# Designing a minibinder against a putative restriction endonuclease domain

The target is a putative restriction endonuclease domain-containing protein from Micromonospora sonchi.

Target sequence: MRQQRADYTLEDLLALPDDAPRVELVDGVIQVTPSPTLGHQDISSLLWLWLWLRSHAPAHLRATQAVGVGLSHNTSRQPDVVLCRAGLPSDRSRLRPTDVVLAVEVVSPGTRRVDRFAKPGEYAAAGIPFYWRSSRTPCTCTRTASETGSGRAVSGSTSWSSTARS

Starting binder sequence: EEDDDDDDLLELLLLAAELSEKDEKDFQEFLSSGNTYEDEDGDMEFYSNSDDPELARWLFRIFKAAYKFFQRRRRRRRRRRRQ

In silico complex, binder last:
Amino acid sequence: MRQQRADYTLEDLLALPDDAPRVELVDGVIQVTPSPTLGHQDISSLLWLWLWLRSHAPAHLRATQAVGVGLSHNTSRQPDVVLCRAGLPSDRSRLRPTDVVLAVEVVSPGTRRVDRFAKPGEYAAAGIPFYWRSSRTPCTCTRTASETGSGRAVSGSTSWSSTARS
Amino acid sequence: EEDDDDDDLLELLLLAAELSEKDEKDFQEFLSSGNTYEDEDGDMEFYSNSDDPELARWLFRIFKAAYKFFQRRRRRRRRRRRQ
């Protein structure tokens, strides 16, 4: 079995070819990010729009999506939504932690532990002052999980057991 | 598709209301209990590592409004699933 390299740096990430998959860098290890679900993207887009509308009023902040943040020489994350300082050059493809006010993560099933336990510490250690996590399940195929997302006990609704609902 | 349900969302997002008395209480608890806030349902968390209380209050207001929007949207989707 081939061992995965753990000595990649932010410079190595920036040197990837244009057609490389989107990746994060975590303690020198490149991690390919799975494609998000439609429900994840809906939530991310609504949060972005909402922050964008609000940040324009003060005019000194900019809301954006899917931009990398270089947290250290060997760790780079791509938050779902970022609130950063306005006035940054528009050709920037990666942000520094000092540019970022808020990192927002929309939880998906495969990232739940990382979003809850690892990422807050990483962002705080990099000096990013605010972190926001939204914990959502997709609405379209797990109706009962969606329904119980507000302080809920996840009890068995039979939404997937009915053939009539498809 | 329901044409008007996201208009309510946009209205909620555009109205930057001052914190209510209850939201202000929640904000003070956030400040005094380690700069983290989890909503009543655990669906959304807000964390701060900032010494700027005015910015924290502004972002907390935004966070609470987003929470109220997602709760309202979830309730509407449940009611619509009745076919």

All structures and changes in binding described here come from computer predictions, not from laboratory measurements.

## Binder helix 2 and the contacts around target Trp132

The first trial, S33N, is predicted to be tolerated. Neither serine nor asparagine makes a steady contact with the target from this position in binder helix 2, although the pose shifts. The starting design remains the parent sequence, which is replaced only when a trial improves on it.

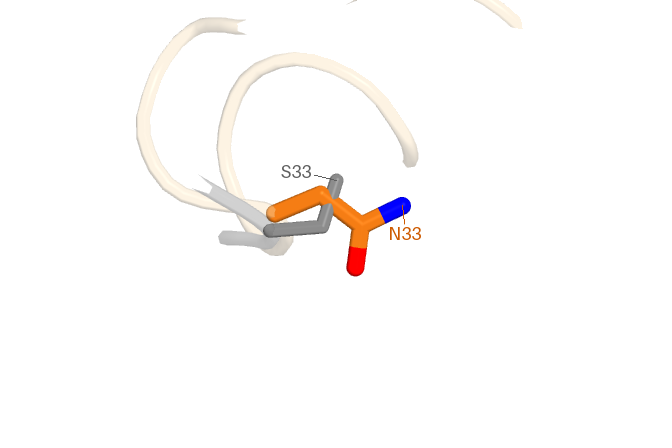
Close-up of S33N with no target residue near enough to draw; in close-ups the old side chain is gray, the new one orange and target residues blue. Each close-up shows one of several predicted models, with close polar atoms joined by dashes; the text counts only contacts that most of the models share.

F63A is predicted to weaken binding. Phe63, in binder helix 3, rests against target Trp132. Alanine still touches that residue, but the pose moves and binder Met44 loses target Ser134. A methyl group probably covers the tryptophan less well than an aromatic ring does, and Phe63 stays.

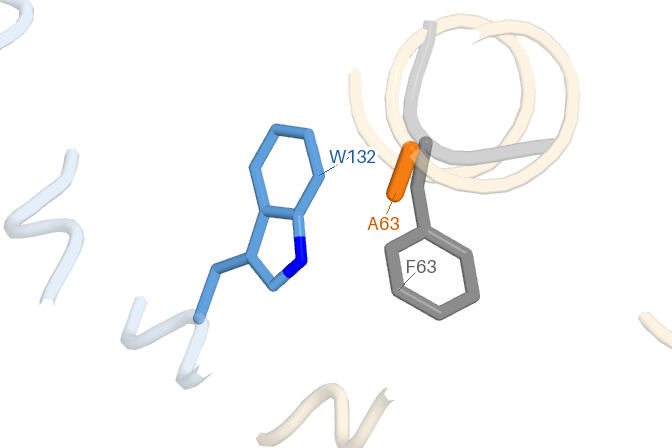
F63A beside target Trp132, with the old binder laid onto the new pose.

With M44E, predicted binding is about the same. Met44, in binder strand 2, lies against target Trp132 and Ser134, and glutamate hydrogen-bonds to both. Meanwhile, binder Ile62 trades target Trp132 for Leu51. The new polar bonds may simply offset the lost packing, and the mutation is not kept.

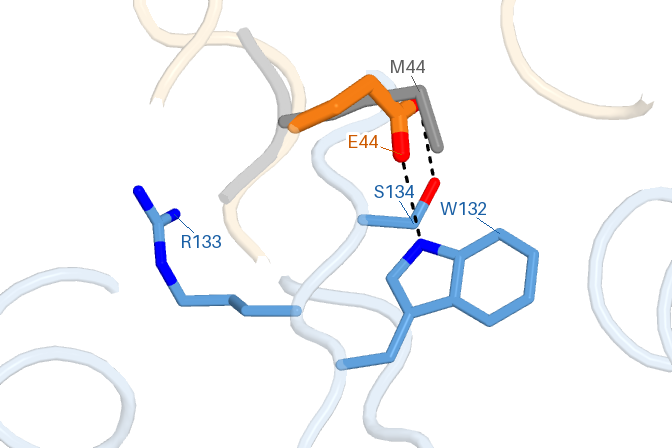
M44E with target Trp132, Arg133 and Ser134, the old binder overlaid on the new pose.

## Binder helix 1, the strands and their loops

L12M+N49S is predicted to strengthen binding. In binder helix 1, Leu12 only grazes target Trp50, whereas methionine settles against target Leu46, Leu49 and Trp50 in a shifted pose. At binder loop position 49, serine keeps the backbone hydrogen bond with target Pro129 but loses the bond that asparagine makes to target Ala124. A flexible nonpolar chain reaching a hydrophobic patch is a plausible source of the gain, though neither mutation is tested alone. Both enter the parent sequence.

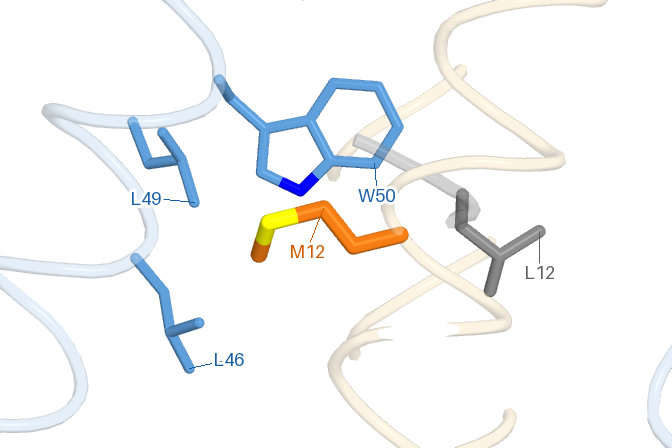
L12M with target Leu46, Leu49 and Trp50, the old binder overlaid on the new pose.

The next trial, E38I, is predicted to be advantageous. Glu38, in binder strand 1, forms a salt bridge with target Arg116, while isoleucine has no steady partner in this structure. As the pose shifts, binder Phe46 gains contact with target Trp132 and binder Ala66 loses it. These contacts do not explain the gain, but they show that this salt bridge is dispensable. Ile38 is carried forward.

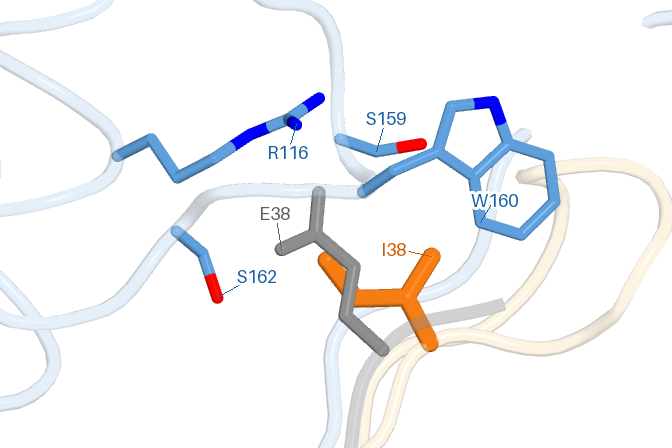
E38I with target Arg116, Ser159, Trp160 and Ser162.

S49F leaves predicted binding essentially unchanged. Phenylalanine preserves the binder loop's backbone hydrogen bond with target Pro129 and adds packing against target Pro120, Ala124 and Pro129. Asparagine, serine and phenylalanine all make that bond, which suggests that the backbone matters more here than the side chain. The parent sequence keeps Ser49.

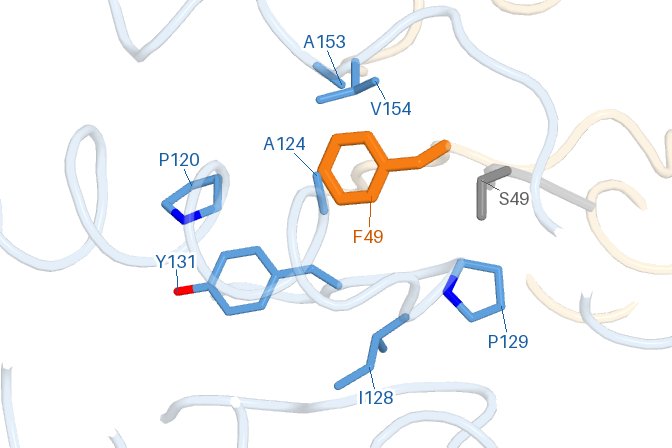
S49F among target residues including Pro120, Ala124 and Pro129.

By the model, N35G makes the design more likely to bind. Asn35, in a binder loop, has no steady target contact, and glycine only brushes target Trp160. In the shifted pose, binder Met12 gains a backbone hydrogen bond to target Arg54, and target Trp132 touches binder Ala66 again in place of Phe46. Glycine allows backbone angles that other residues disfavor, so it may help the binder settle. Gly35 joins the parent sequence.

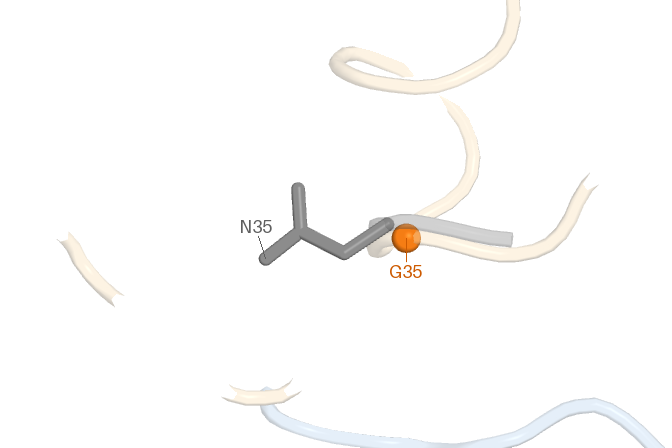
N35G, with no target residue close enough to be drawn.

## Binder helix 3 and the surface around target Trp50 and Phe130

The S33N+I62L variant is predicted to bind worse. Binder position 33 still has no steady contact. In binder helix 3, Ile62 lies against target Arg54 and Trp132; leucine keeps Arg54 and a backbone hydrogen bond to target Trp50, but loses Trp132. Side-chain branching could matter, yet the trial cannot separate the two mutations. Neither is kept.

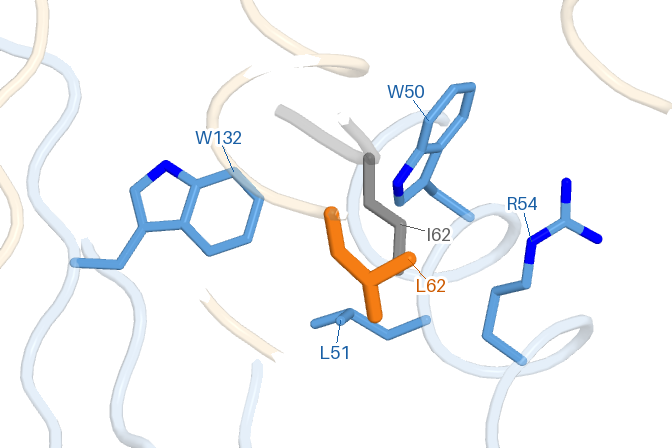
I62L with target Trp50, Leu51, Arg54 and Trp132.

S33N+L59A is predicted to weaken binding greatly. Binder Asn33 again finds no partner. Leu59, in binder helix 3, leans on target Phe130, as does alanine, but the pose shifts and binder Ile62 loses target Trp132. The smaller side chain may leave this hydrophobic site underfilled, although this pair alone cannot establish that. The parent sequence stands.

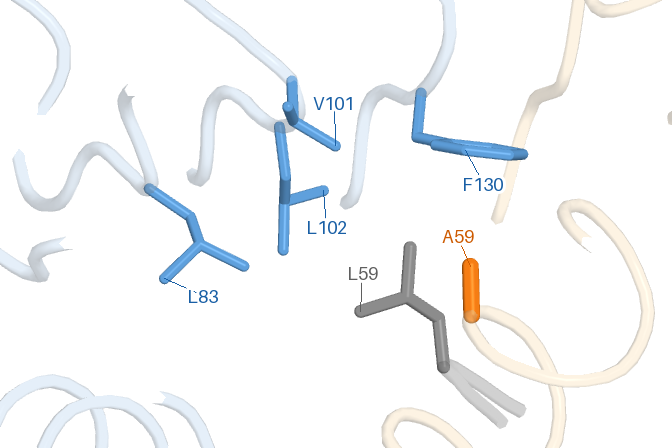
L59A with target Leu83, Val101, Leu102 and Phe130.

A65I is predicted to be severely damaging. Ala65, in binder helix 3, sits against target Trp50, whereas isoleucine holds no steady contact. The pose moves, and binder Met12, Leu13 and Leu15 lose contacts with target Arg54, Leu53 and Trp50, respectively. There is probably too little room for a branched side chain, so the added bulk disturbs neighboring parts of the interface. Ala65 stays.

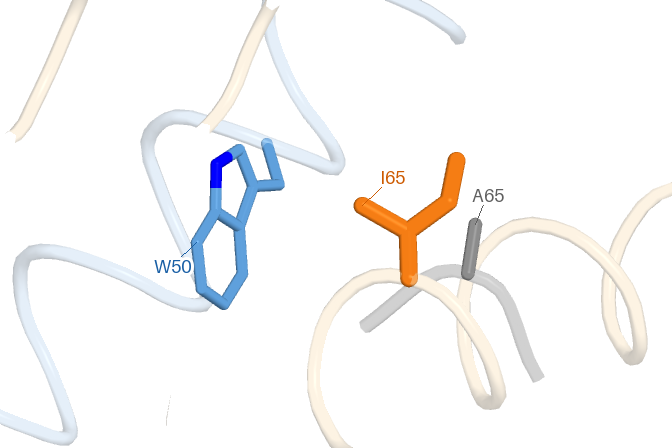
A65I beside target Trp50.

L15I+L55A is predicted to be tolerated, with no clear gain. At binder loop position 15, isoleucine retains the packing against target Trp50 and the backbone hydrogen bond to target Arg54. In binder helix 3, Ala55 touches target Phe130 as Leu55 does. Contacts elsewhere are both gained and lost, perhaps in balance, and the pair is not adopted.

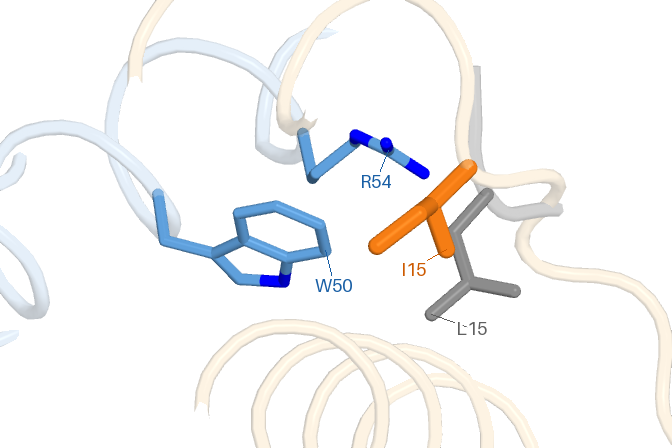
L15I with target Trp50 and Arg54.

With A56T, the design is less likely to bind, by the model. Both alanine and threonine meet target Phe130 from binder helix 3. Elsewhere, binder Met12 loses its hydrogen bond to target Arg54, and binder Arg73 loses target Leu46. Threonine is larger, more polar and less suited to a helix, any of which might count against it. Ala56 is retained.

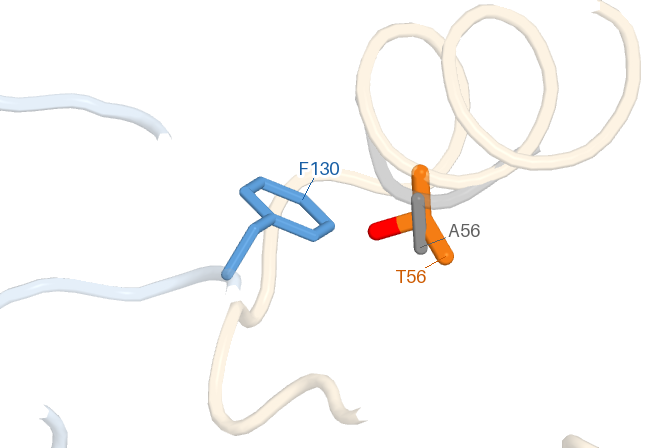
A56T beside target Phe130.

The L59F+F70K variant is predicted to bind far worse. At binder position 59, phenylalanine reaches beyond target Phe130 to Leu83, Val101 and Leu102. Further along helix 3, binder Phe70 covers target Ile43, Leu46 and Leu47; lysine keeps only Ile43 and hydrogen-bonds to target Ser134 and Ser135. The shifted pose also brings binder Arg61 near the like-charged target Arg54. Lost hydrophobic cover, crowding or repulsion could each contribute, and both mutations are dropped.

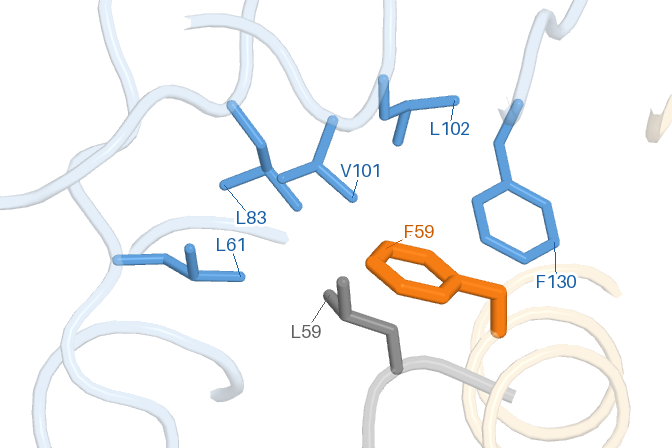
L59F with target Leu61, Leu83, Val101, Leu102 and Phe130.

## The periphery of the interface

S32K is predicted to weaken binding. Neither residue makes a steady target contact from binder helix 2. Among several indirect changes, binder Glu45 loses a salt bridge with target Arg116 and binder Phe69 loses target Trp50, while binder Trp58 gains packing. The contacts give no direct cause, and Ser32 stays.

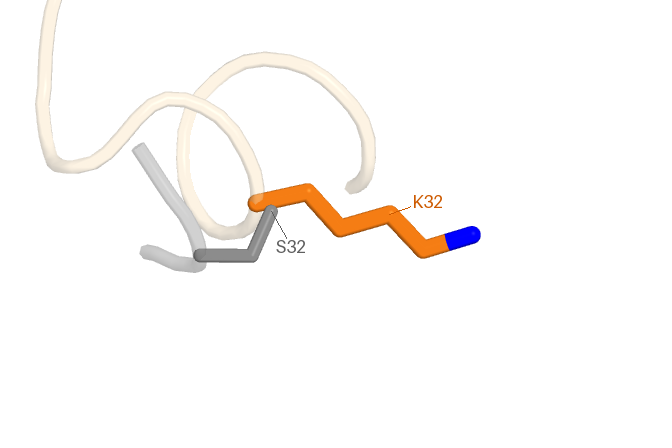
S32K, with no target residue near enough to show.

S33N alone, now made in the current parent sequence, is predicted to be damaging. The position still has no steady contact, but the pose shifts and binder Ala66 and Phe69 lose target Trp50. A mutation tolerated in one background can thus be costly in another, and it is not kept. The loss with S33N+I62L therefore cannot be assigned to I62L, while the much larger loss with S33N+L59A suggests a cost from L59A itself.

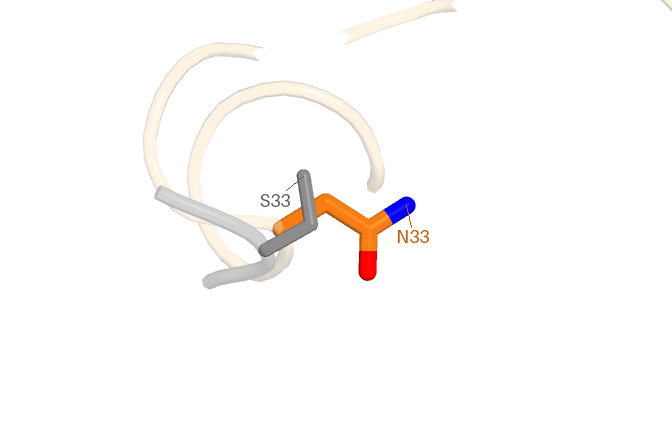
S33N, with no target residue within drawing range.

The E18S variant is predicted to bind worse. Neither glutamate nor serine steadily touches the target from this binder loop. Binder Met12 loses its hydrogen bond to target Arg54 and binder Phe69 gains target Leu46, so the effect is presumably indirect. The parent sequence keeps Glu18.

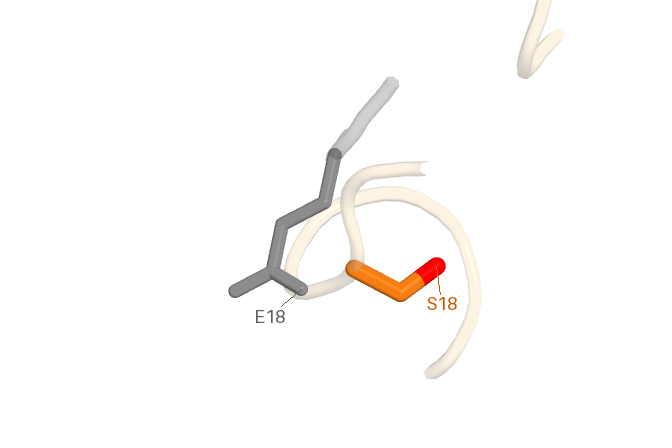
E18S, with the old binder laid onto the new pose and no target residue close enough to draw.

## The hydrophobic site at target Phe130

L59K is predicted to weaken binding sharply. Binder Leu59 rests on target Phe130, but with lysine the model cannot place the binder reliably, so no new contacts can be read. Burying a charge among nonpolar residues is the likely problem, and the mutation is discarded.

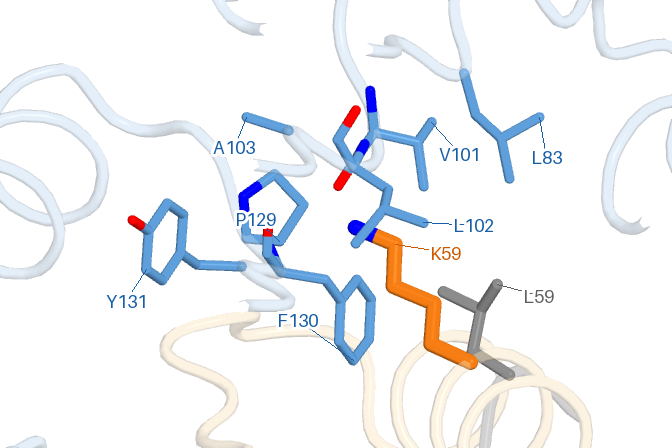
L59K laid onto the earlier design's pose, with target residues including Leu83, Val101, Leu102 and Phe130.

## What the target wants from a binder

The best design carries L12M+N35G+E38I+N49S. It is predicted to bind far better than the starting design, and its interface is modelled with confidence.

Final binder sequence: EEDDDDDDLLEMLLLAAELSEKDEKDFQEFLSSGGTYIDEDGDMEFYSSSDDPELARWLFRIFKAAYKFFQRRRRRRRRRRRQ

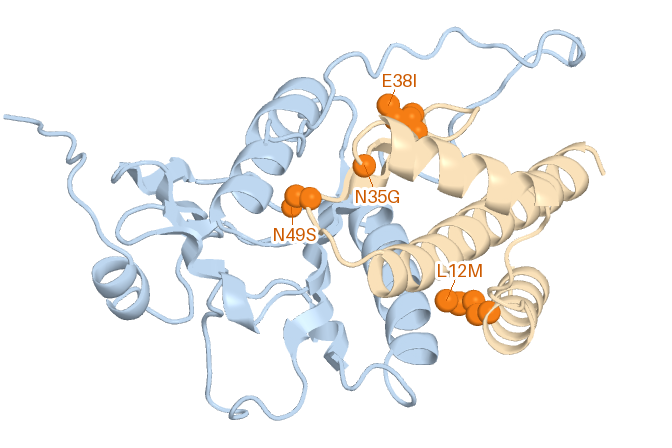
The whole final complex, with the target pale blue, the binder pale orange and side chains that differ from the start as orange spheres.

The predictions favor a binder that pairs a strand with the target and covers the adjoining hydrophobic surface. Binder Asp43, Glu45, Tyr47 and Ser49 form backbone hydrogen bonds with target Ser135, Arg133, Tyr131 and Pro129, respectively, and the acidic Glu45 adds salt bridges to target Arg116 and Arg133. Binder positions 44 and 49 accept quite different side chains.

Binder helix 3 appears more selective. The predictions favor leucine at 59 against target Phe130, an aromatic ring at 63 against target Trp132, and small alanines at 56 and 65 against target Phe130 and Trp50. Binder Ile62 and Phe70 add nonpolar cover, as does Met12 from helix 1, though none is tested alone. Flexible glycine is favored at binder position 35, and isoleucine at 38, which touches target Val154 in the final model.

The predictions argue against shrinking binder Leu59 or Phe63, placing a charge at 59, or putting branched side chains at 56 and 65. They also favor keeping binder Glu18, Ser32 and Ser33, a reminder that a residue without a steady target contact is not always free to change.